Biochemist: How does a small helical protein grip a surface where greasy side chains lie among charges of both signs and exposed backbone? That is the problem at this site on a YbaK/aminoacyl-tRNA synthetase-associated domain-containing protein from Streptomyces.

The target is: MRPCATVSGEGMNNSTYRRLMQVLVDSSVDYRVIHHRAEGRTERASVLRGHPLASAAKCMVVHVRHERENRHVVAVLPGDRRVDYRKLRREFGAVDVRMADRSVAEELTGCQSGCIIPFSFADELSVVFDPSLLLPREVYFNAARLDRSIGLRPDDLVSLVRPRIADISKAEK

The starting minibinder, of 71 residues, is: MDPELERQIKLFTPVQQLIIQAVFIVLKRGGITDEAFDKVIAEYRRDGRDKIADFVEKNRDLIMKVLRAEQ

The two are predicted to dock like this:
């Protein structure tokens, strides 16, 4: 019988972070783990991590409503672009697309707002990547923790996630 | 889709096919210009993605024709 050890910071344990790290370890892809102070805003996190905003993977959960069914999607786009809800409506043939309620997004992803990852571990949550995400040499995102980020090659990210690829963003300016 | 482009794309792995799909969307967003093609090709060669870069360069005119027809 193994003794039960009390782990310091039990309220800080994050099953989504642990699962993400397990996927990365099991895949043997090259990745960087970046430690930084808690930050949920994409532009500020990019400064902390030391890369252009265009190399950030900005992740948000959208609610896609059809006539008879609804679903949620993680939309992933470069940090220097904005989500285009009209393009999302067209891509999914939807009646309406809007940002998911914060509590719903957090429940579906197991991530706090500001650290949603470009992965899904839930059958009811699919993932779509904007094609400009694949241009940089590396992409970066908060890894289900506000104080942890992952950097890796976009080809490896696509290989792990196997997302839908679709034009879902527009220029910031 | 042009049959010859489709035939060449199917020679790539499924992951590479997704990346090529992304490249075509980026090229359309860029206005389907030689500058947009040059940028994508240069970035992919720098990054060791030579097979995709070669495919785009070799088929530049055909890709331009196909993508312009879709607009």
């Amino acid at each position: 019988m193994r003794p039960c050890a009390t782990v310091s910071g039990e309220g800080m344990n994050n099953s989504t972070y642990r699962r993400l790290m397990q996927v990365l370890v099991d895949s043997s892809v090259d990745y960087r783990v970046i430690h930084h102070r808690a930050e949920g805003r994409t532009e500020r996190a990019s400064v902390l991590r030391g890369h252009p905003l265009a190399s950030a993977a900005k992740c948000m959960v959208v609610h896609v409503r059809h006539e008879r069914e609804n679903r949620h999607v993680v939309a992933v786009l470069p940090g220097d672009r904005r989500v285009d809800y009209r393009k999302l409506r067209r891509e999914f043939g939807a009646v309406d697309v809007r940002m998911a309620d914060r509590s719903v997004a957090e429940e579906l992803t197991g991530c706090q707002s500001g650290c949603i990852i470009p992965f899904s571990f839930a059958d009811e949550l699919s993932v779509v990547f904007d094609p400009s995400l694949l241009l940089p040499r590396e992409v970066y995102f908060n890894a289900a923790r506000l104080d942890r980020s992952i950097g890796l090659r976009p080809d490896d990210l696509v290989s792990l996630v196997r997302p839908r690829i679709a034009d879902i963003s527009k220029a910031e300016k | 889709m042009d049959p010859e482009l489709e035939r060449q794309i199917k020679l790539f792995t499924p992951v590479q096919q997704l990346i090529i799909q992304a490249v075509f969307i980026v090229l359309k967003r860029g206005g389907i210009t030689d500058e947009a093609f040059d940028k994508v090709i240069a970035e992919y060669r720098r990054d060791g993605r030579d097979k995709i870069a070669d495919f785009v360069e070799k088929n530049r005119d055909l890709i331009m024709k196909v993508l312009r027809a879709e607009q």

Structural biologist: All structures and effects here come from a computer model's assessment of the interface, not from measurement. The binder's second helix lies across the target's nonpolar P131, L134, L135, V158 and I165. Its third helix meets the target loop carrying R137, and binder R49, in the loop after that helix, pairs with target D155.

Biochemist: The start is our working design. What does V to E at position 26, in the second helix, do in the first trial?

Structural biologist: It makes a poorer predicted binder. Binder V26 rests against target P131 and L135, whereas the glutamate hydrogen-bonds to target S132. Binder Q21 also loses its hydrogen bond to the backbone of target I165. The new polar contact probably fails to repay the lost nonpolar packing.

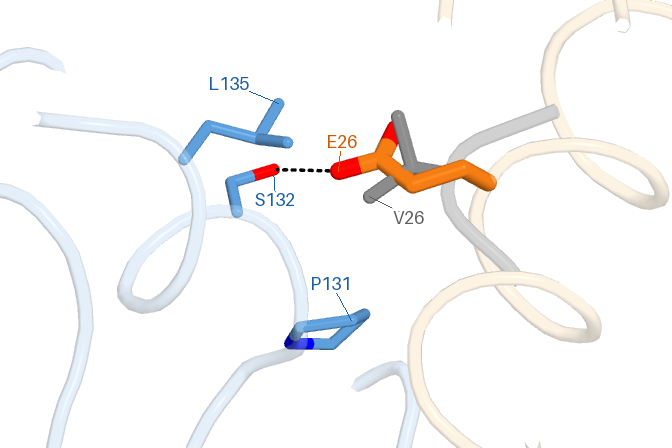
V to E at position 26, with the old side chain gray, the new one orange, and target P131, S132 and L135 blue. Throughout, dashed lines are the polar contacts of just the one model drawn; a bond that most other predictions lack is treated as absent in the text.

Biochemist: What about V to Y at position 15 with R to N at position 29, at opposite ends of that helix?

Structural biologist: That is a far poorer predicted binder, with no reliable placement on the target. In the working design, V15 touches target V158 and S159, while R29 forms salt bridges with target D130 and D167 and a hydrogen bond with S132. Either replacement could be responsible.

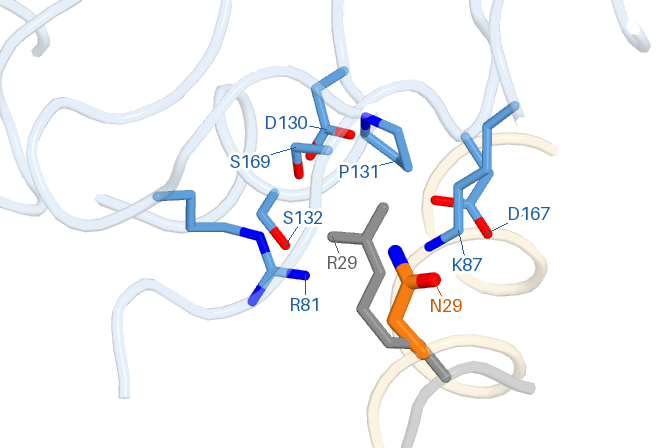
R to N at position 29, laid onto the earlier design's pose, near target D130, S132 and D167.

Biochemist: And R to G at position 29, alone?

Structural biologist: Again a much poorer predicted binder, and its position is uncertain. Glycine has no side chain to reach the target's aspartates, and it tends to loosen helices. The arginine seems valuable despite lying near the target's positive R81 and K87.

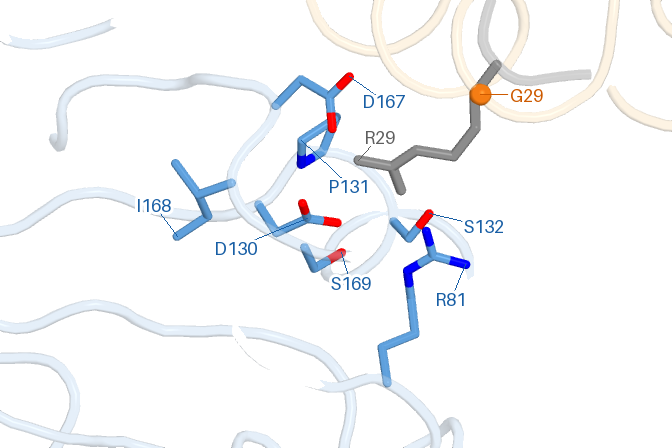
R to G at position 29, laid onto the earlier design's pose, with target R81, D130 and D167.

Biochemist: One helical turn back, how does I to Y at position 25 fare?

Structural biologist: The variant is a far poorer predicted binder. Binder I25 fits against target P131, I165 and D167. A long aromatic ring may be too bulky for that space, although the modelled complex is too uncertain to show a clash.

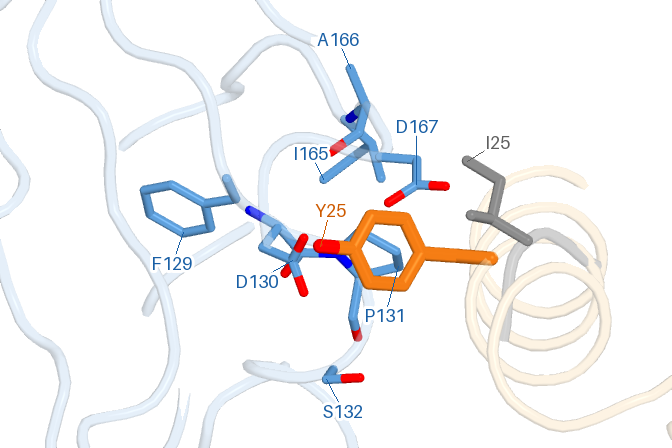
I to Y at position 25, laid onto the earlier design's pose, with target P131, I165 and D167.

Biochemist: What comes of V to A at position 26?

Structural biologist: A much poorer predicted binder, without a dependable docking arrangement. Alanine suits a helix but lacks the branches with which valine reaches target P131 and L135. Taken with the glutamate result, this suggests the position needs some nonpolar bulk.

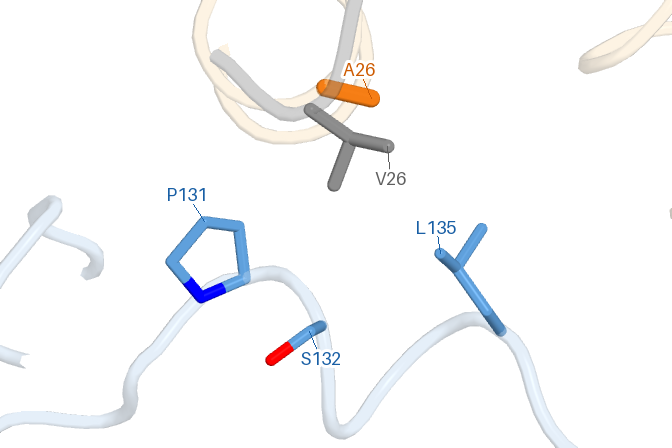
V to A at position 26, beside target P131, S132 and L135.

Biochemist: The next trial has R to L at position 29.

Structural biologist: It too is a far poorer predicted binder, and its contacts cannot be assigned. Leucine offers hydrocarbon, as arginine's stem does, but it cannot pair with target D130 and D167 or hydrogen-bond to S132, which plausibly explains the loss.

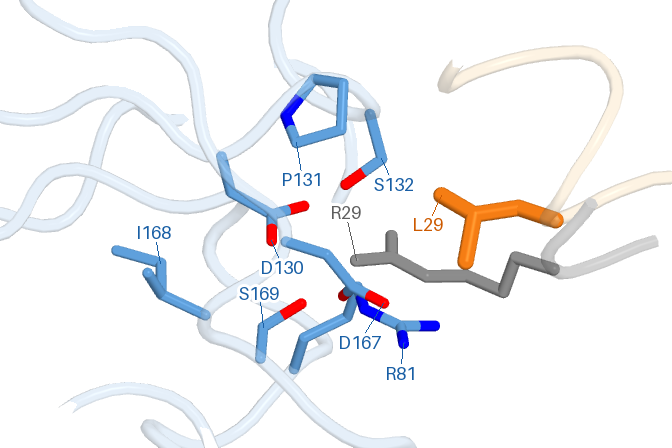
R to L at position 29, with target D130, S132 and D167.

Biochemist: Still on the second helix, what of L to H at position 18 with Q to E at position 21?

Structural biologist: Together they give a much poorer predicted binder that cannot be placed with confidence. Binder L18 ordinarily leans on target V158, R162 and I165, and binder Q21 bonds to the backbone of that isoleucine. Histidine is more polar than leucine, and glutamate lacks glutamine's hydrogen-bond donor, but their effects are not separated.

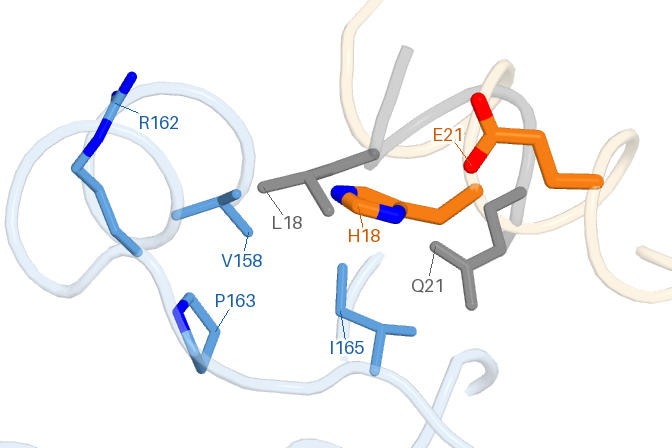
L to H at position 18 and Q to E at position 21, near target V158, R162 and I165.

Biochemist: On the third helix, what happens with D to N at position 47?

Structural biologist: This is a far better predicted binder, and it becomes the working design. Binder D47 simply lies against target R137. Asparagine keeps that contact and adds a hydrogen bond to the backbone of target L135. An acid might look ideal beside an arginine, but the similarly sized amide can donate to a backbone carbonyl, and that appears to matter more.

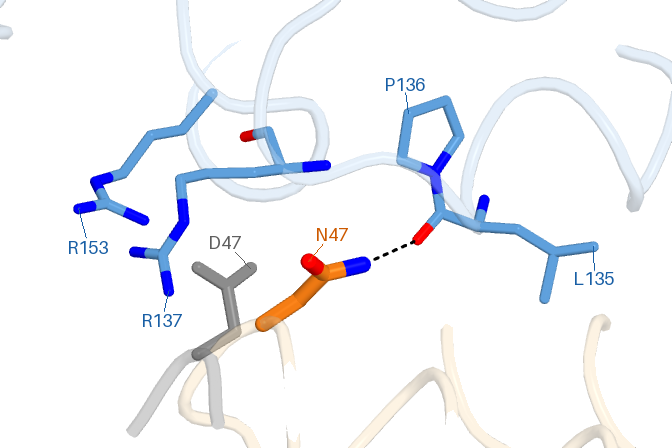
D to N at position 47, with target L135, P136 and R137.

Biochemist: From there, what about V to I at position 26 with N to D at position 47?

Structural biologist: The pair makes a far poorer predicted binder. Binder I26 touches target L135 as well as P131, but binder D47 lacks the hydrogen bond to the target's L135 backbone. The previous trial makes the return to aspartate the likely cause, leaving isoleucine's own effect unknown.

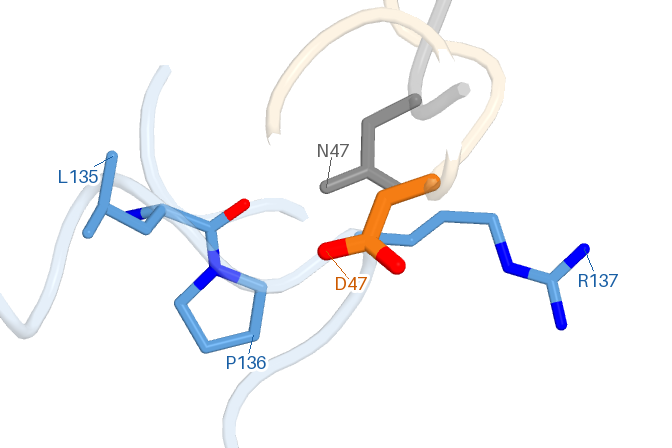
N to D at position 47, beside target L135, P136 and R137.

Biochemist: With binder N47 retained, how does R to V at position 29 do?

Structural biologist: It is a much poorer predicted binder. Valine only grazes target D167, and the salt bridges and the hydrogen bond to target S132 disappear. As with leucine, hydrocarbon alone seems ill suited to this polar patch.

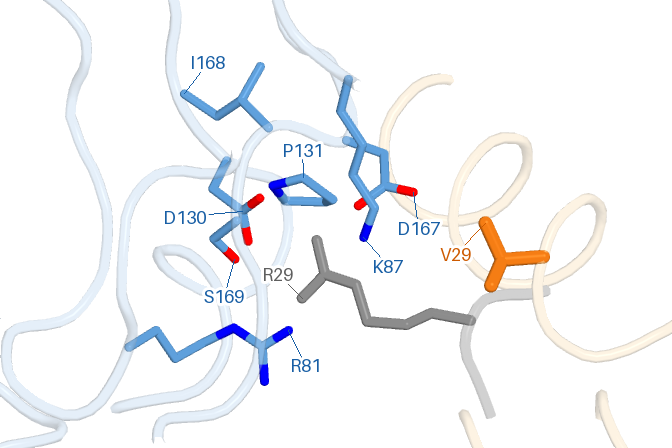
R to V at position 29, near target R81, D130 and D167.

Biochemist: And L to F at position 18 with R to W at position 29?

Structural biologist: A far poorer predicted binder results. Binder F18 keeps leucine's contacts with target V158 and I165. The tryptophan spreads over target R81, P131, S132 and D167 and hydrogen-bonds to D167, but forms no salt bridge. The missing charge is a reasonable suspect, though phenylalanine may contribute.

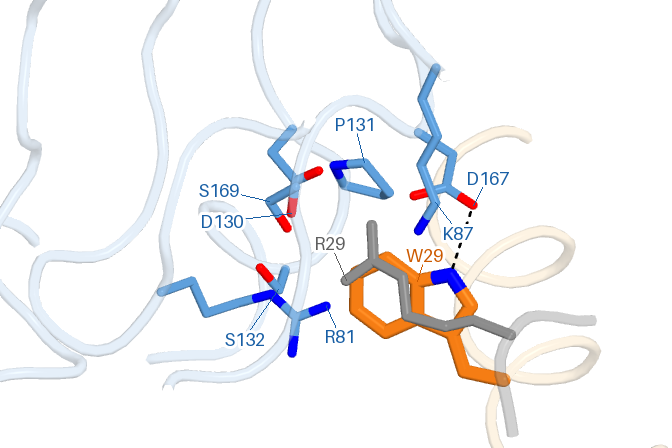
R to W at position 29, with target R81, P131, S132 and D167.

Biochemist: What about L to T at position 18 with R to K at position 46, in the third helix?

Structural biologist: That gives a better predicted binder, and both replacements join the working design. Binder T18 still meets target V158 and I165. Binder K46 only brushes target R137, where R46 has a backbone hydrogen bond, and binder Q21 loses its bond to target I165. These contacts do not explain the gain, and neither replacement can take the credit alone.

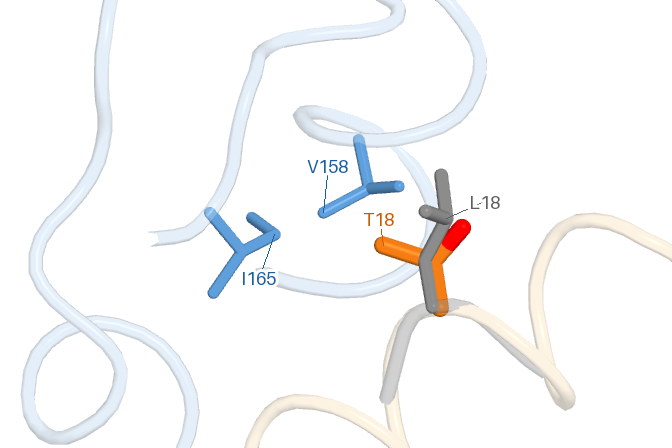
L to T at position 18, against target V158 and I165.

Biochemist: What does reversing a charge do, with R to E at position 29?

Structural biologist: It yields a poorer predicted binder. Glutamate finds a salt bridge with target R81 but gives up those with D130 and D167, while binder I25 and V26 lose contact with target I165 and P131, respectively. The patch offers partners for either charge, yet pairing with its acids seems to seat the helix better.

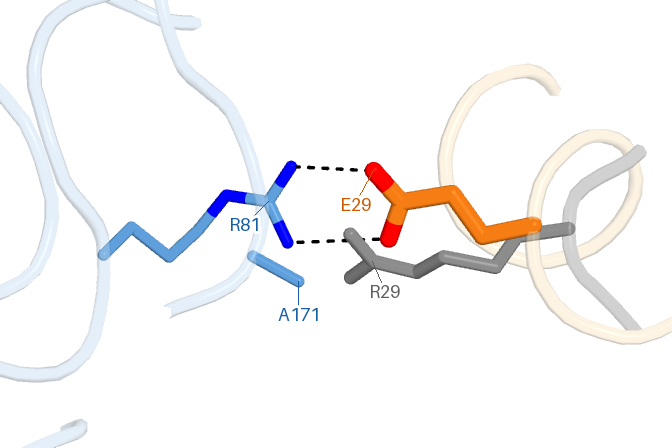
R to E at position 29, with the old binder laid onto the new pose, near target R81 and A171.

Biochemist: How about I to A at position 25?

Structural biologist: Alanine makes this a far poorer predicted binder. It touches only target A166, in place of P131, I165 and D167, and binder R29 loses its salt bridge to target D130. Isoleucine may therefore both fill a space and help position the neighbouring arginine.

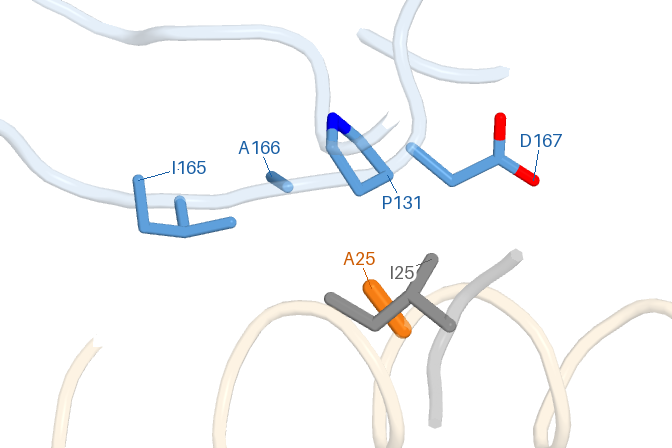
I to A at position 25, with target P131, I165, A166 and D167.

Biochemist: Suppose I to R at position 25 comes with R to V at position 29?

Structural biologist: Then we have a much poorer predicted binder, with no trustworthy arrangement on the target. Both the isoleucine that meets target P131 and the arginine that pairs with the target's aspartates are gone. An arginine one turn earlier apparently cannot compensate, though valine at position 29 is already costly alone.

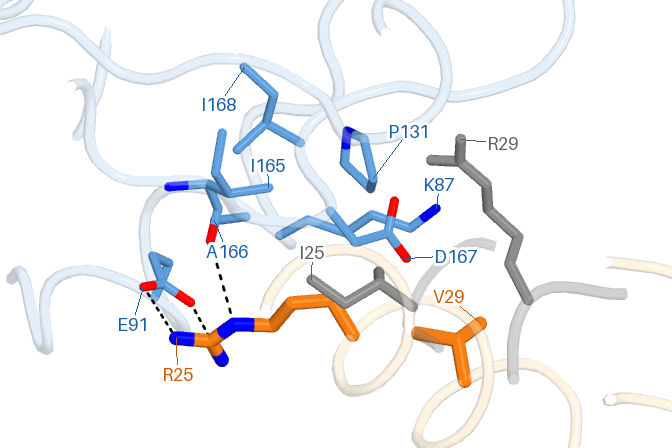
I to R at position 25 and R to V at position 29, near target P131, I165 and D167.

Biochemist: And R to N at position 29, this time by itself?

Structural biologist: It is a poorer predicted binder than the working design. Asparagine hydrogen-bonds to target D167, but loses arginine's salt bridges and its bonds to target S132 and S169. A short, neutral amide seems to replace only part of that network.

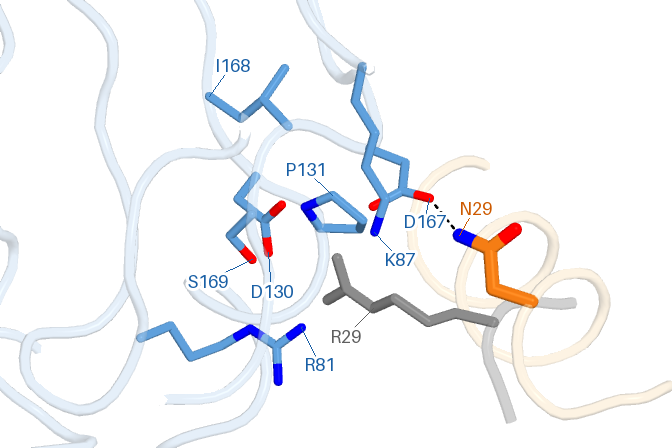
R to N at position 29, with target D130, D167 and S169.

Biochemist: In the third helix, what follows from Y to L at position 44?

Structural biologist: A better predicted binder, so the working design takes the leucine. Binder Y44 rests on target L135, which leucine hardly reaches, while binder A22 gains contact with target L134. Perhaps the smaller side chain lets the second helix settle closer, but the contacts leave the reason uncertain.

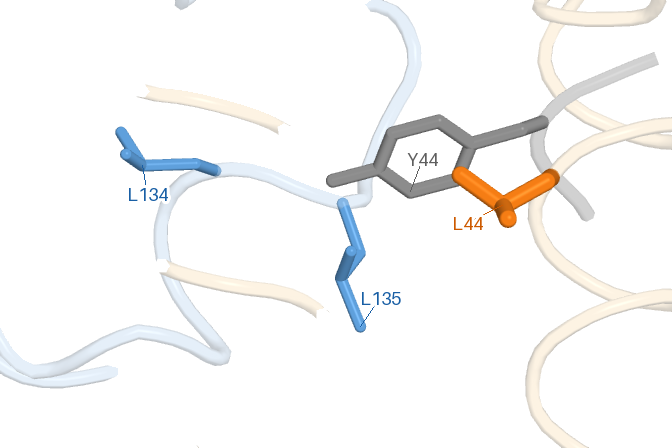
Y to L at position 44, beside target L134 and L135.

Biochemist: What about I to M at position 25 with N to Q at position 47?

Structural biologist: The combination is a poorer predicted binder. Methionine keeps target P131 and I165 but trades D167 for A166. Glutamine keeps asparagine's hydrogen bond to the backbone of target R137 but loses the one to L135. Both preserve the general chemistry, so shape and reach probably matter, though either could account for the decline.

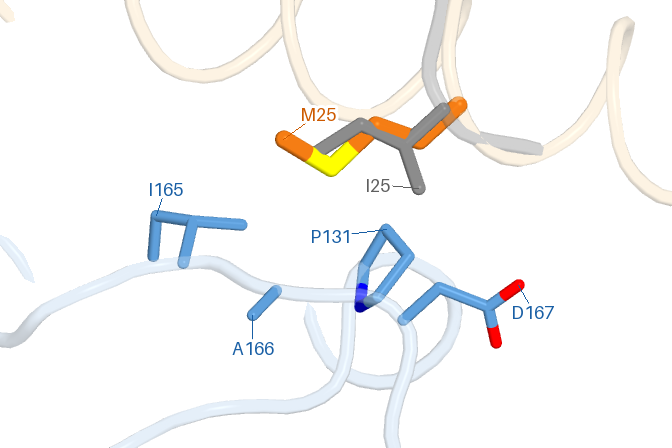
I to M at position 25, with target P131, I165, A166 and D167.

Biochemist: Which design ranks highest overall?

Structural biologist: The one carrying L to T at position 18, Y to L at position 44, R to K at position 46 and D to N at position 47. It is a far better predicted binder than the start, with a confidently modelled interface.

Its sequence is: MDPELERQIKLFTPVQQTIIQAVFIVLKRGGITDEAFDKVIAELRKNGRDKIADFVEKNRDLIMKVLRAEQ

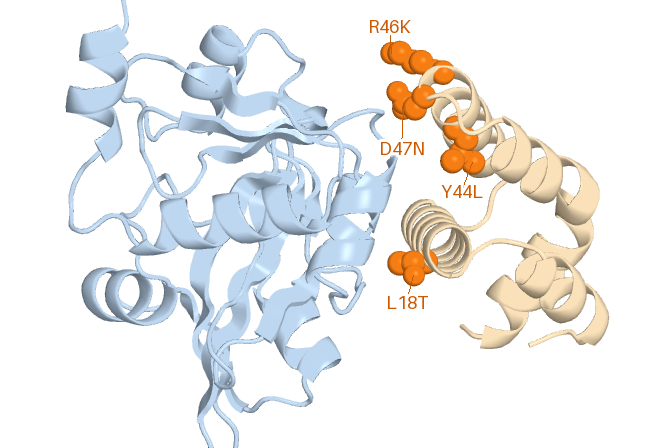
The whole final complex, with the target pale blue, the binder pale orange, and side chains that differ from the start as orange spheres.

Biochemist: So what does this target want from a binder?

Structural biologist: The predictions favor a helix with medium-sized, branched nonpolar side chains, binder I25 and V26, around target P131. Binder I19 and A22 cover target L134, and binder T18 meets target V158 and I165. At binder position 29 they favor arginine, which reaches target D130 and D167, and at position 47 asparagine, which bonds to the backbone of target L135 and R137. Binder R49 pairs with target D155, though no trial tests it. Leucine is preferred to tyrosine at position 44, while binder T18 and K46 are supported only as a pair.

The predictions argue against shrinking position 25 or 26, putting tyrosine at 25, placing an acid at 26 or 47, and giving up the arginine at 29.